Engineer: What is the target?

Analyst: It is the ribosomal silencing factor RsfS from a Caldisericota bacterium, possibly just one domain of it.

Engineer: The binder is a 66-residue minibinder with two helices. Where on the target does it sit?

Target sequence: MEKDYKKLVRIAARNLYNKQAENVFIYDVRNVSPFFDWVLVATGKNETHLRALLESLVEEMEKNFLSPHHIEGEEGKRWVVIDYKGFVVHIFLPEVRRYYEFDRIFEGMKKLRFVYRK

Starting binder: MSEQEELLERYAEKAEEAYEILQQLEKQPGGGQKDKEYREAESEFYKLMTIVFILEAAIERREKSQ

Analyst: Its first helix lies against the target's helical stretch from Tyr99 to Ile105. Its second runs from Glu72 and Glu75, across the strand residues Trp79 and Val81, to the loop from Asn31 to Phe36. Nothing here is measured: the structures are computed, and each effect on binding reflects how a structure prediction model rates the interface.

Engineer: Call the best design so far the template. What does Ala57Ser do in the second helix?

Analyst: The mutant ranks about level, so the template stays. Alanine only grazes the target's Val32 and Pro34. Serine rests against Val32 and hydrogen-bonds to its backbone, but that brings no evident advantage.

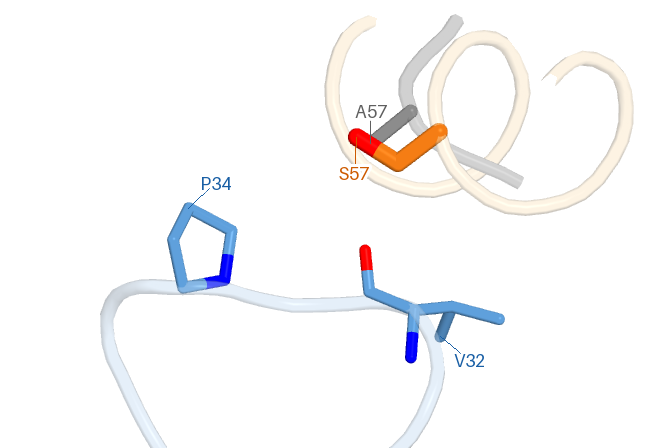
Ala57Ser beside the target's Val32 and Pro34, with the old side chain gray, the new one orange and target residues blue, as in all the close-ups. Throughout, dashed lines are the polar contacts of just the one model drawn; the text counts only contacts that most of the models share.

Engineer: What about Gln4Lys and Lys14Arg in the first helix, with Phe53Met in the second?

Analyst: The calculation shows no real preference, and none is kept. Lys4 hydrogen-bonds to the target backbone at Ile105 and Glu107, where glutamine made only glancing contacts, and Met53 sits closer against the target's Phe35. Arg14 touches the target's Tyr99 but gives up lysine's contact with Tyr100. The gains and loss may cancel.

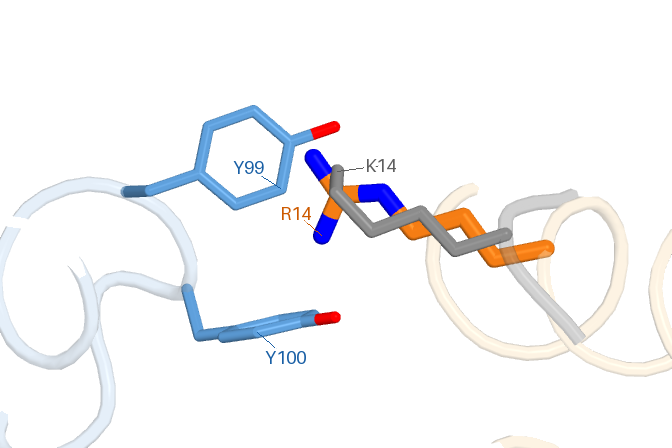
Lys14Arg with the target's Tyr99 and Tyr100.

Engineer: And Glu44Leu, midway along the second helix?

Analyst: That substitution is predicted to strengthen binding, and it enters the template. Glutamate hydrogen-bonds to the target's Tyr100, whereas leucine lies against the target's Trp79. Covering an aromatic ring with a nonpolar side chain is probably worth more than that bond, since a carboxylate is costly to withdraw from water.

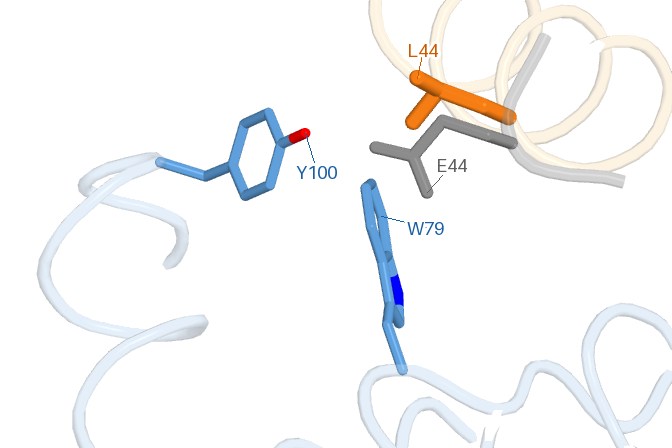
Glu44Leu with the target's Trp79 and Tyr100.

Engineer: Suppose we combine Pro29Gly, in the binder's loop, with Leu44Asp.

Analyst: The pair ranks lower and is dropped. The model cannot place this mutant reliably, so its contacts are unknown. Aspartate puts a charge where leucine covered the target's Trp79, a plausible cause. Pro29 has no consistent target contact, but glycine could loosen the loop and contribute too.

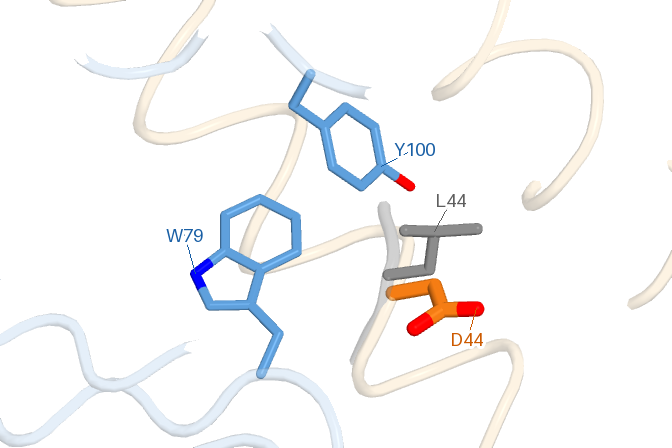
Leu44Asp with the target's Trp79 and Tyr100.

Engineer: How do Lys14Phe and Tyr19Leu in the first helix fare together with Ala57Ser?

Analyst: They are computed to be favorable, and all three carry forward. Phe14 loses lysine's hydrogen bond to the target's Tyr99 but still lies against Tyr99 and Tyr100, a natural setting for an aromatic ring. Position 19 makes no regular target contact either way, and Ser57 merely brushes the target's Val32, which alanine contacted more fully. Phe14 is the likeliest contributor, though it isn't isolated.

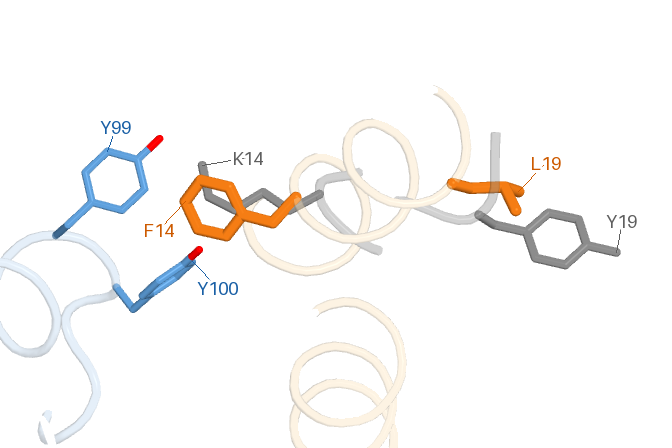
Lys14Phe and Tyr19Leu, shown with the target's Tyr99 and Tyr100.

Engineer: What happens with Gln4Ile and Ala58His, near the binder's two ends?

Analyst: The calculation disfavors them, so the template stands. His58 keeps alanine's contact with the target's Val32 and also reaches Met109. Position 4 shifts its faint contact from the target's Ile105 and Met109 to Arg104, and the binder's Glu3 loses its salt bridge to Arg104. That loss may matter, as may a polar ring between nonpolar neighbors.

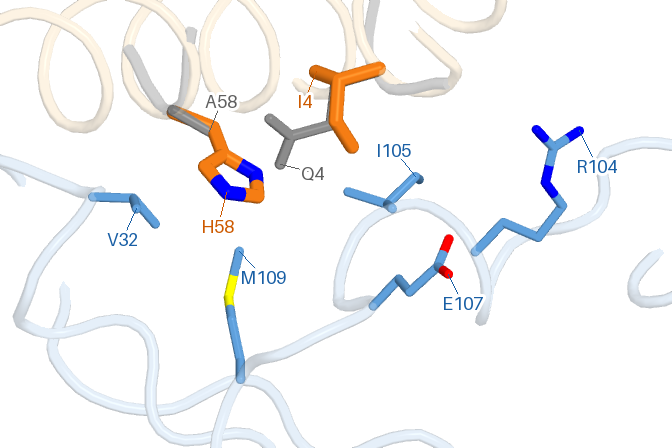
Ala58His and Gln4Ile with the target's Val32, Arg104, Ile105, Glu107 and Met109.

Engineer: What about Glu3Leu alone, at the start of the first helix?

Analyst: It is predicted to weaken binding and isn't kept. Glutamate forms a salt bridge with the target's Arg104, though it also sits near the like-charged Glu107. Leucine touches only Glu107. In this template, losing the bridge may outweigh relieving the repulsion.

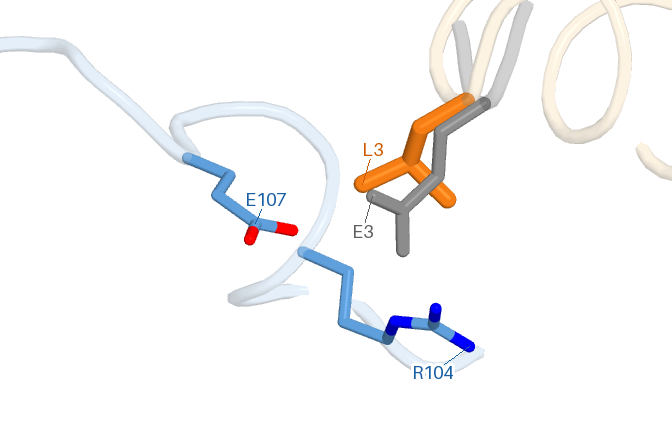
Glu3Leu with the target's Arg104 and Glu107.

Engineer: Consider Tyr11Gly, Phe14Ile and Phe53Val together.

Analyst: This mutant ranks far lower and is discarded. No dependable binding arrangement emerges. In the template, Tyr11 hydrogen-bonds to the backbone of the target's Tyr100 and presses against Tyr100 and Ile105. Phe14 covers the target's Tyr99 and Tyr100, and Phe53 meets its Pro34 and Phe35. Removing these rings presumably strips away much of the interface, and glycine can destabilize a helix, but their shares can't be separated.

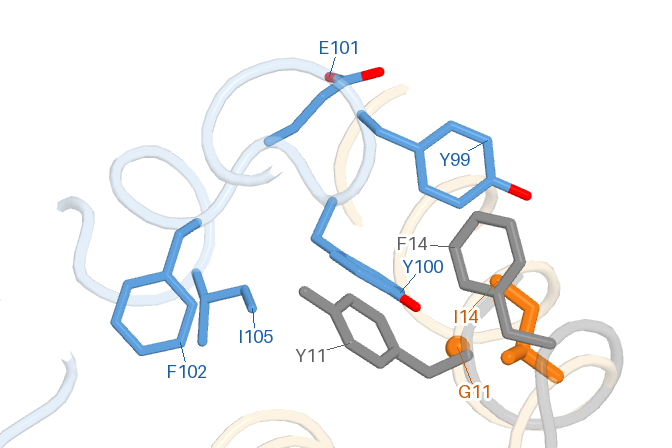
Phe14Ile and Tyr11Gly with the target's Tyr99, Tyr100, Glu101, Phe102 and Ile105.

Engineer: And Glu3Trp with Phe53Tyr?

Analyst: That combination is computed to be unfavorable, leaving the template unchanged. Tryptophan lies against the target's Arg104 and Glu107 but cannot make glutamate's salt bridge. Tyr53 lets go of the target's Pro34 and Phe35. Either loss could contribute.

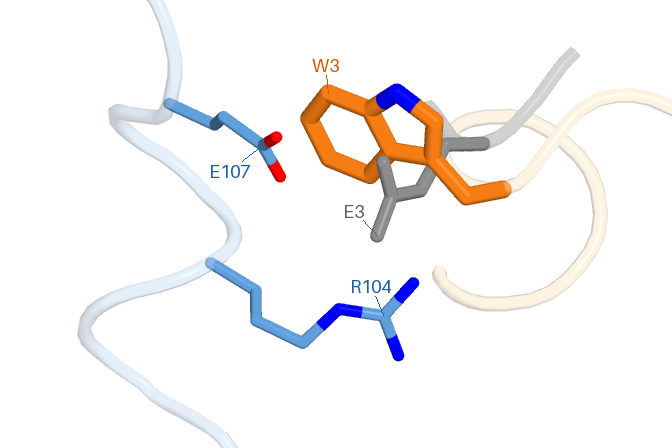
Glu3Trp with the target's Arg104 and Glu107.

Engineer: How about Phe14Val, with Glu40Tyr and Tyr46Asn in the second helix?

Analyst: The calculation strongly disfavors the set, and none is retained. The mutant's placement is too uncertain to read contacts from. Valine offers less surface than Phe14 for the target's Tyr99 and Tyr100, and asparagine replaces a ring that rested on the target's Glu72. Removing Glu40 should ease repulsion from the target's Glu75, but any such benefit is hidden.

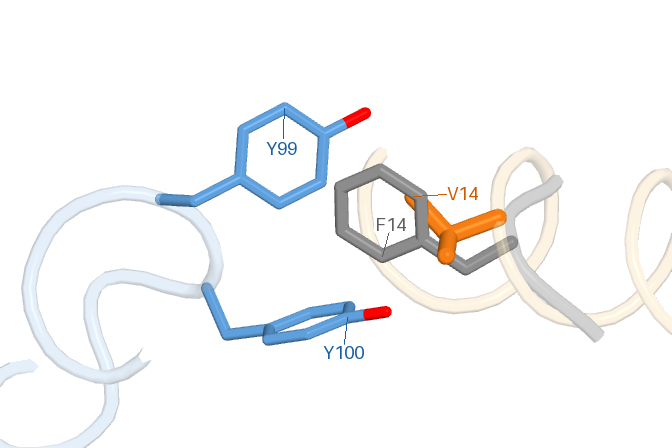
Phe14Val with the target's Tyr99 and Tyr100, the mutant laid onto the template's pose.

Engineer: What do Ile51Met, Phe53Arg and Arg61Val do along the second helix?

Analyst: Together they rank higher and become the new template. Methionine retains isoleucine's contacts with the target's Phe102 and Ile105 and extends to Trp79 and His90, so a long, flexible side chain may fill this aromatic patch better. Arg53 leaves the target's Pro34 and Phe35. Val61 stays on the target's Val32 but loses arginine's hydrogen bond to the Asn31 backbone. The binder's Ser57 settles onto Val32, while its Glu3 loses the bridge to Arg104. Met51 is an appealing explanation, but only the trio is compared.

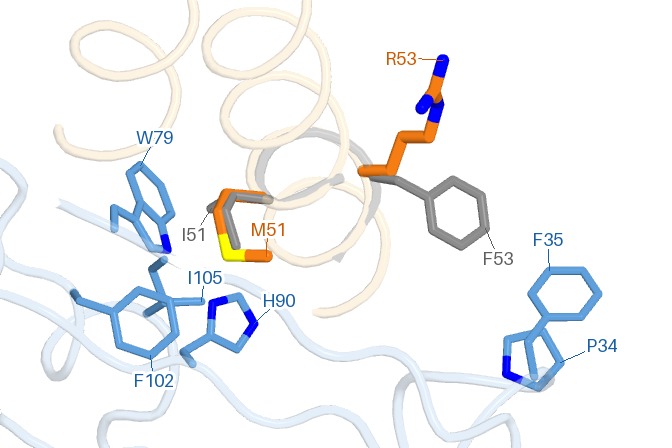
Ile51Met and Phe53Arg with the target's Pro34, Phe35, Trp79, His90, Phe102 and Ile105.

Engineer: What if Tyr11Arg is paired with Leu55Gln?

Analyst: Binding is predicted to weaken sharply, so both are dropped. Arg11 keeps none of tyrosine's hold on the target's Tyr100 and Ile105. Gln55 still touches Ile105, but with a polar group in place of leucine. The binder's Leu7 comes off the target's Arg104 and Ile105, and its Phe14 comes off Tyr99, suggesting that the first helix has shifted. New contacts from the binder's Glu6 to Arg104 and its Ile54 to Ile105 don't compensate.

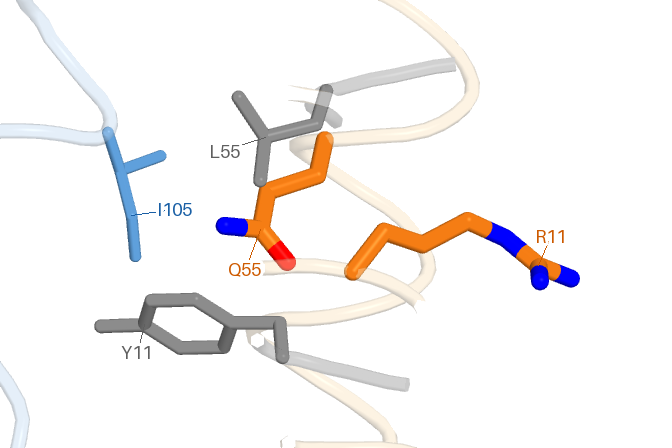
Tyr11Arg and Leu55Gln with the target's Ile105, the old binder laid onto the new pose.

Engineer: How does Glu3Leu alone behave on the current template?

Analyst: It ranks much lower and stays out. Here glutamate has no salt bridge to lose and simply sits near the target's Glu107, while leucine contacts both Arg104 and Glu107. The binder's distant Ser57 slips off the target's Val32. These contacts don't explain so large a drop, so the bridge cannot be the whole story at position 3.

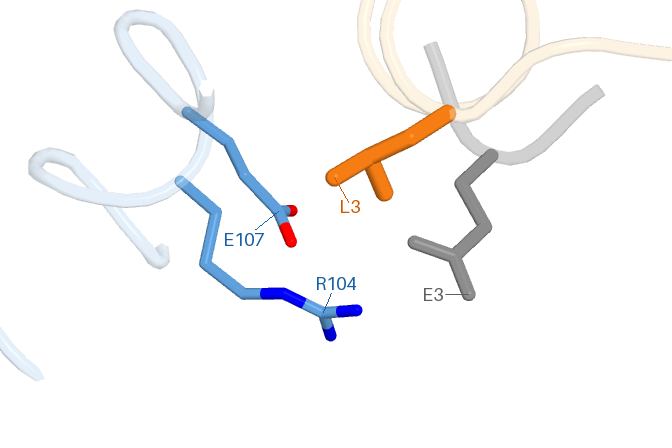
Glu3Leu beside the target's Arg104 and Glu107.

Engineer: What about Ala58Ile and Ile59Val, late in the second helix?

Analyst: The calculation favors the pair, and both join the template. Ile58 fits against the target's Val32 and Met109, which alanine hardly reaches here. Position 59 has no lasting target contact before or after, so the added nonpolar packing at 58 is the more probable cause. Elsewhere, the binder's Glu3 regains its bridge to Arg104 and its Gln4 hydrogen-bonds to the Ile105 backbone. Its Met51 leaves the target's His90 and Ile105, and its Ser57 leaves Val32.

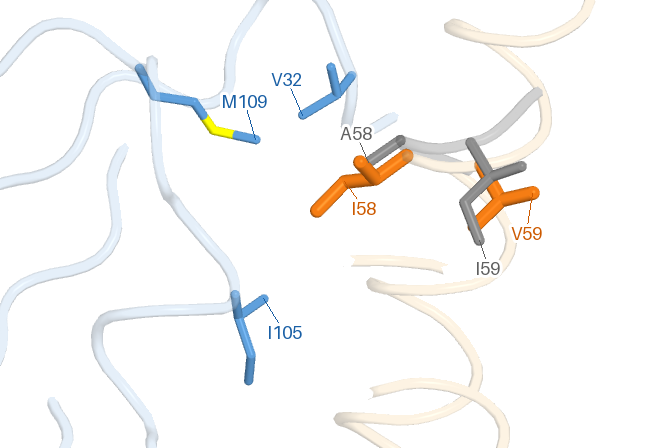
Ala58Ile and Ile59Val, shown with the target's Val32, Ile105 and Met109.

Engineer: And Leu55Phe with Ile58Phe?

Analyst: They are computed to be highly unfavorable, and the template holds. Phe55 touches the target's Ile105, as leucine did. Phe58 spreads beyond the target's Val32 and Met109 to Val29, Ser33, Ile105 and Phe106. Meanwhile the binder's Glu3 loses its salt bridge, its Gln4 switches backbone partners from Ile105 to Arg104, and its Leu7 picks up Glu101. The rings may be too bulky together, nudging the binder out of position despite the broader contact.

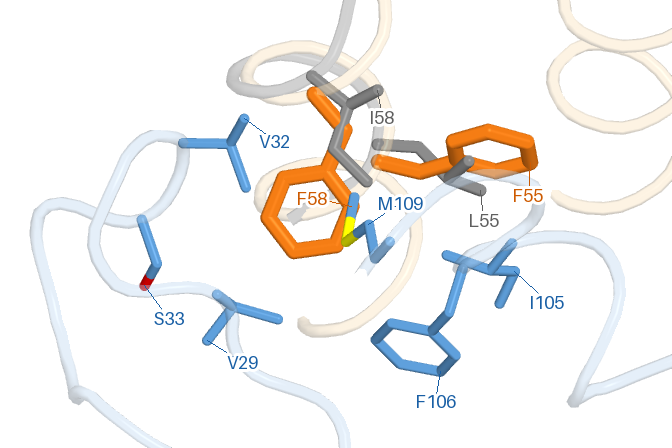
Ile58Phe and Leu55Phe with the target's Val29, Val32, Ser33, Ile105, Phe106 and Met109.

Engineer: What comes of Lys47Ile and Ile54Leu in the second helix?

Analyst: This mutant is predicted to strengthen binding and takes over as the template. Ile47 keeps lysine's contacts with the target's Glu72, Trp79 and Val81, shedding the charge and a hydrogen bond to the Trp79 backbone. Leu54 nestles against the target's Phe36 and Phe106, whereas isoleucine only skimmed Phe106. The binder's Lys36 also meets the target's Glu75, and its Ser43 loses a hydrogen bond to the Gly73 backbone. A better nonpolar fit at either substituted position could account for the gain.

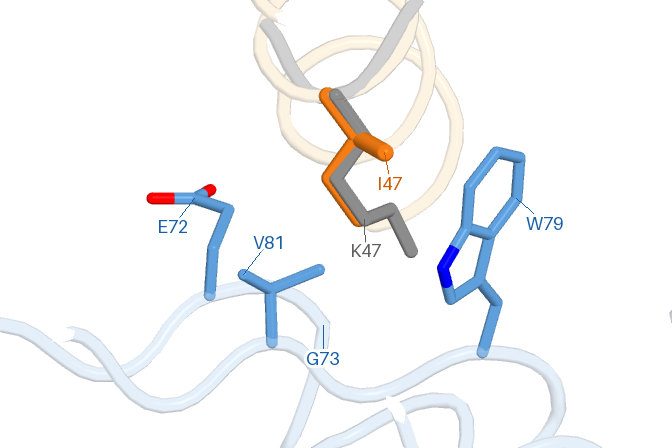
Lys47Ile with the target's Glu72, Gly73, Trp79 and Val81.

Engineer: How about Lys27Arg in the first helix and Glu63Arg in the second?

Analyst: The ranking hardly moves, and neither is adopted. Neither position consistently touches the target, before or after, which fits the lack of an effect.

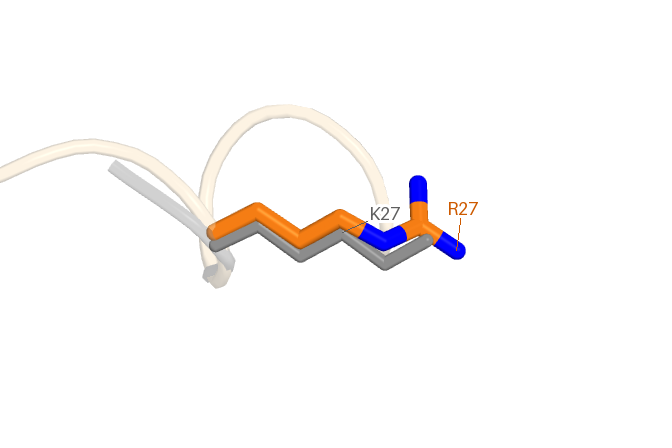
Lys27Arg, with no target residue close enough to be drawn.

Engineer: Take Glu3Leu with Glu16Ala and Gln24Glu, all in the first helix.

Analyst: They are computed to be roughly neutral, so the template remains. Leu3 trades glutamate's salt bridge for packing against the target's Arg104 and Glu107, and the binder's Glu6 loses its own bridge to Arg104. Positions 16 and 24 stay clear of the target. The contacts don't show why leucine is tolerated here.

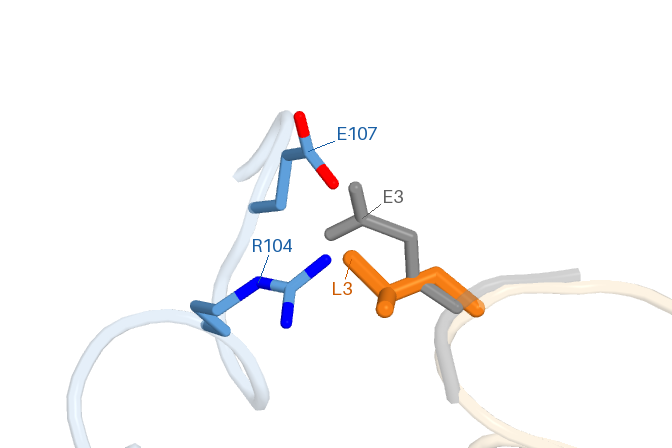
Glu3Leu against the target's Arg104 and Glu107.

Engineer: And Glu3Leu with Glu13Gln?

Analyst: Predicted binding is essentially unchanged, and these aren't kept either. Leu3 again rests on the target's Arg104 and Glu107, and the bridges from binder positions 3 and 6 disappear. Position 13 doesn't engage the target in either form. The cost of Glu3Leu seems to depend on the surrounding sequence.

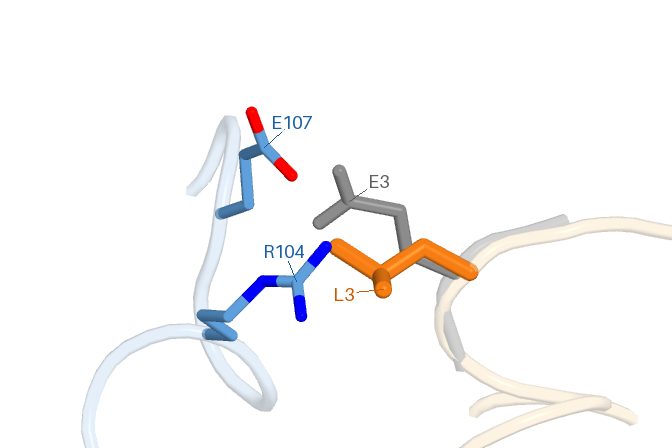
Glu3Leu next to the target's Arg104 and Glu107.

Engineer: Which design comes out best overall?

Analyst: The template formed when Lys47Ile and Ile54Leu were added. It also carries Lys14Phe, Tyr19Leu, Glu44Leu, Ile51Met, Phe53Arg, Ala57Ser, Ala58Ile, Ile59Val and Arg61Val. It ranks far higher than the start, and its interface is predicted with confidence.

Final binder: MSEQEELLERYAEFAEEALEILQQLEKQPGGGQKDKEYREAESLFYILMTMVRLLESIVEVREKSQ

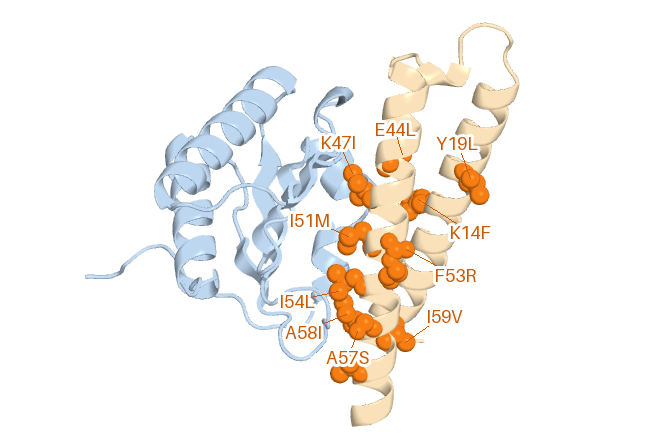
The whole final complex, with the target pale blue, the binder pale orange and the side chains that differ from the start as orange spheres.

Engineer: So what does this target want from a binder?

Analyst: The predictions favor a nonpolar face on the second helix. Binder residues Leu44, Ile47, Leu48 and Met51 surround the target's Trp79, with Met51 also reaching Phe102. The binder's Leu54 meets Phe36 and Phe106, its Leu55 meets Ile105, and its Ile58 and Val61 cover Val32. On the first helix, the predictions favor aromatic rings at 11 and 14 against the target's Tyr99 and Tyr100.

Polar contacts line the edges. The binder's Glu3 and Glu6 pair with the target's Arg104, its Arg10 with Glu101 and its Arg39 with Glu75. Glu3 looks worth keeping, since no mutant replacing it ranks higher.

The calculation disfavors mutants with an acidic residue at binder position 44, no ring at 11, a smaller branched residue at 14, glutamine at 55, histidine at 58, or phenylalanine at both 55 and 58. Most of this evidence comes from combined substitutions, and Glu44Leu is the only gain isolated on its own. Overall, the predictions favor snug nonpolar packing, even at the cost of a hydrogen bond, while extra bulk alone is no guarantee.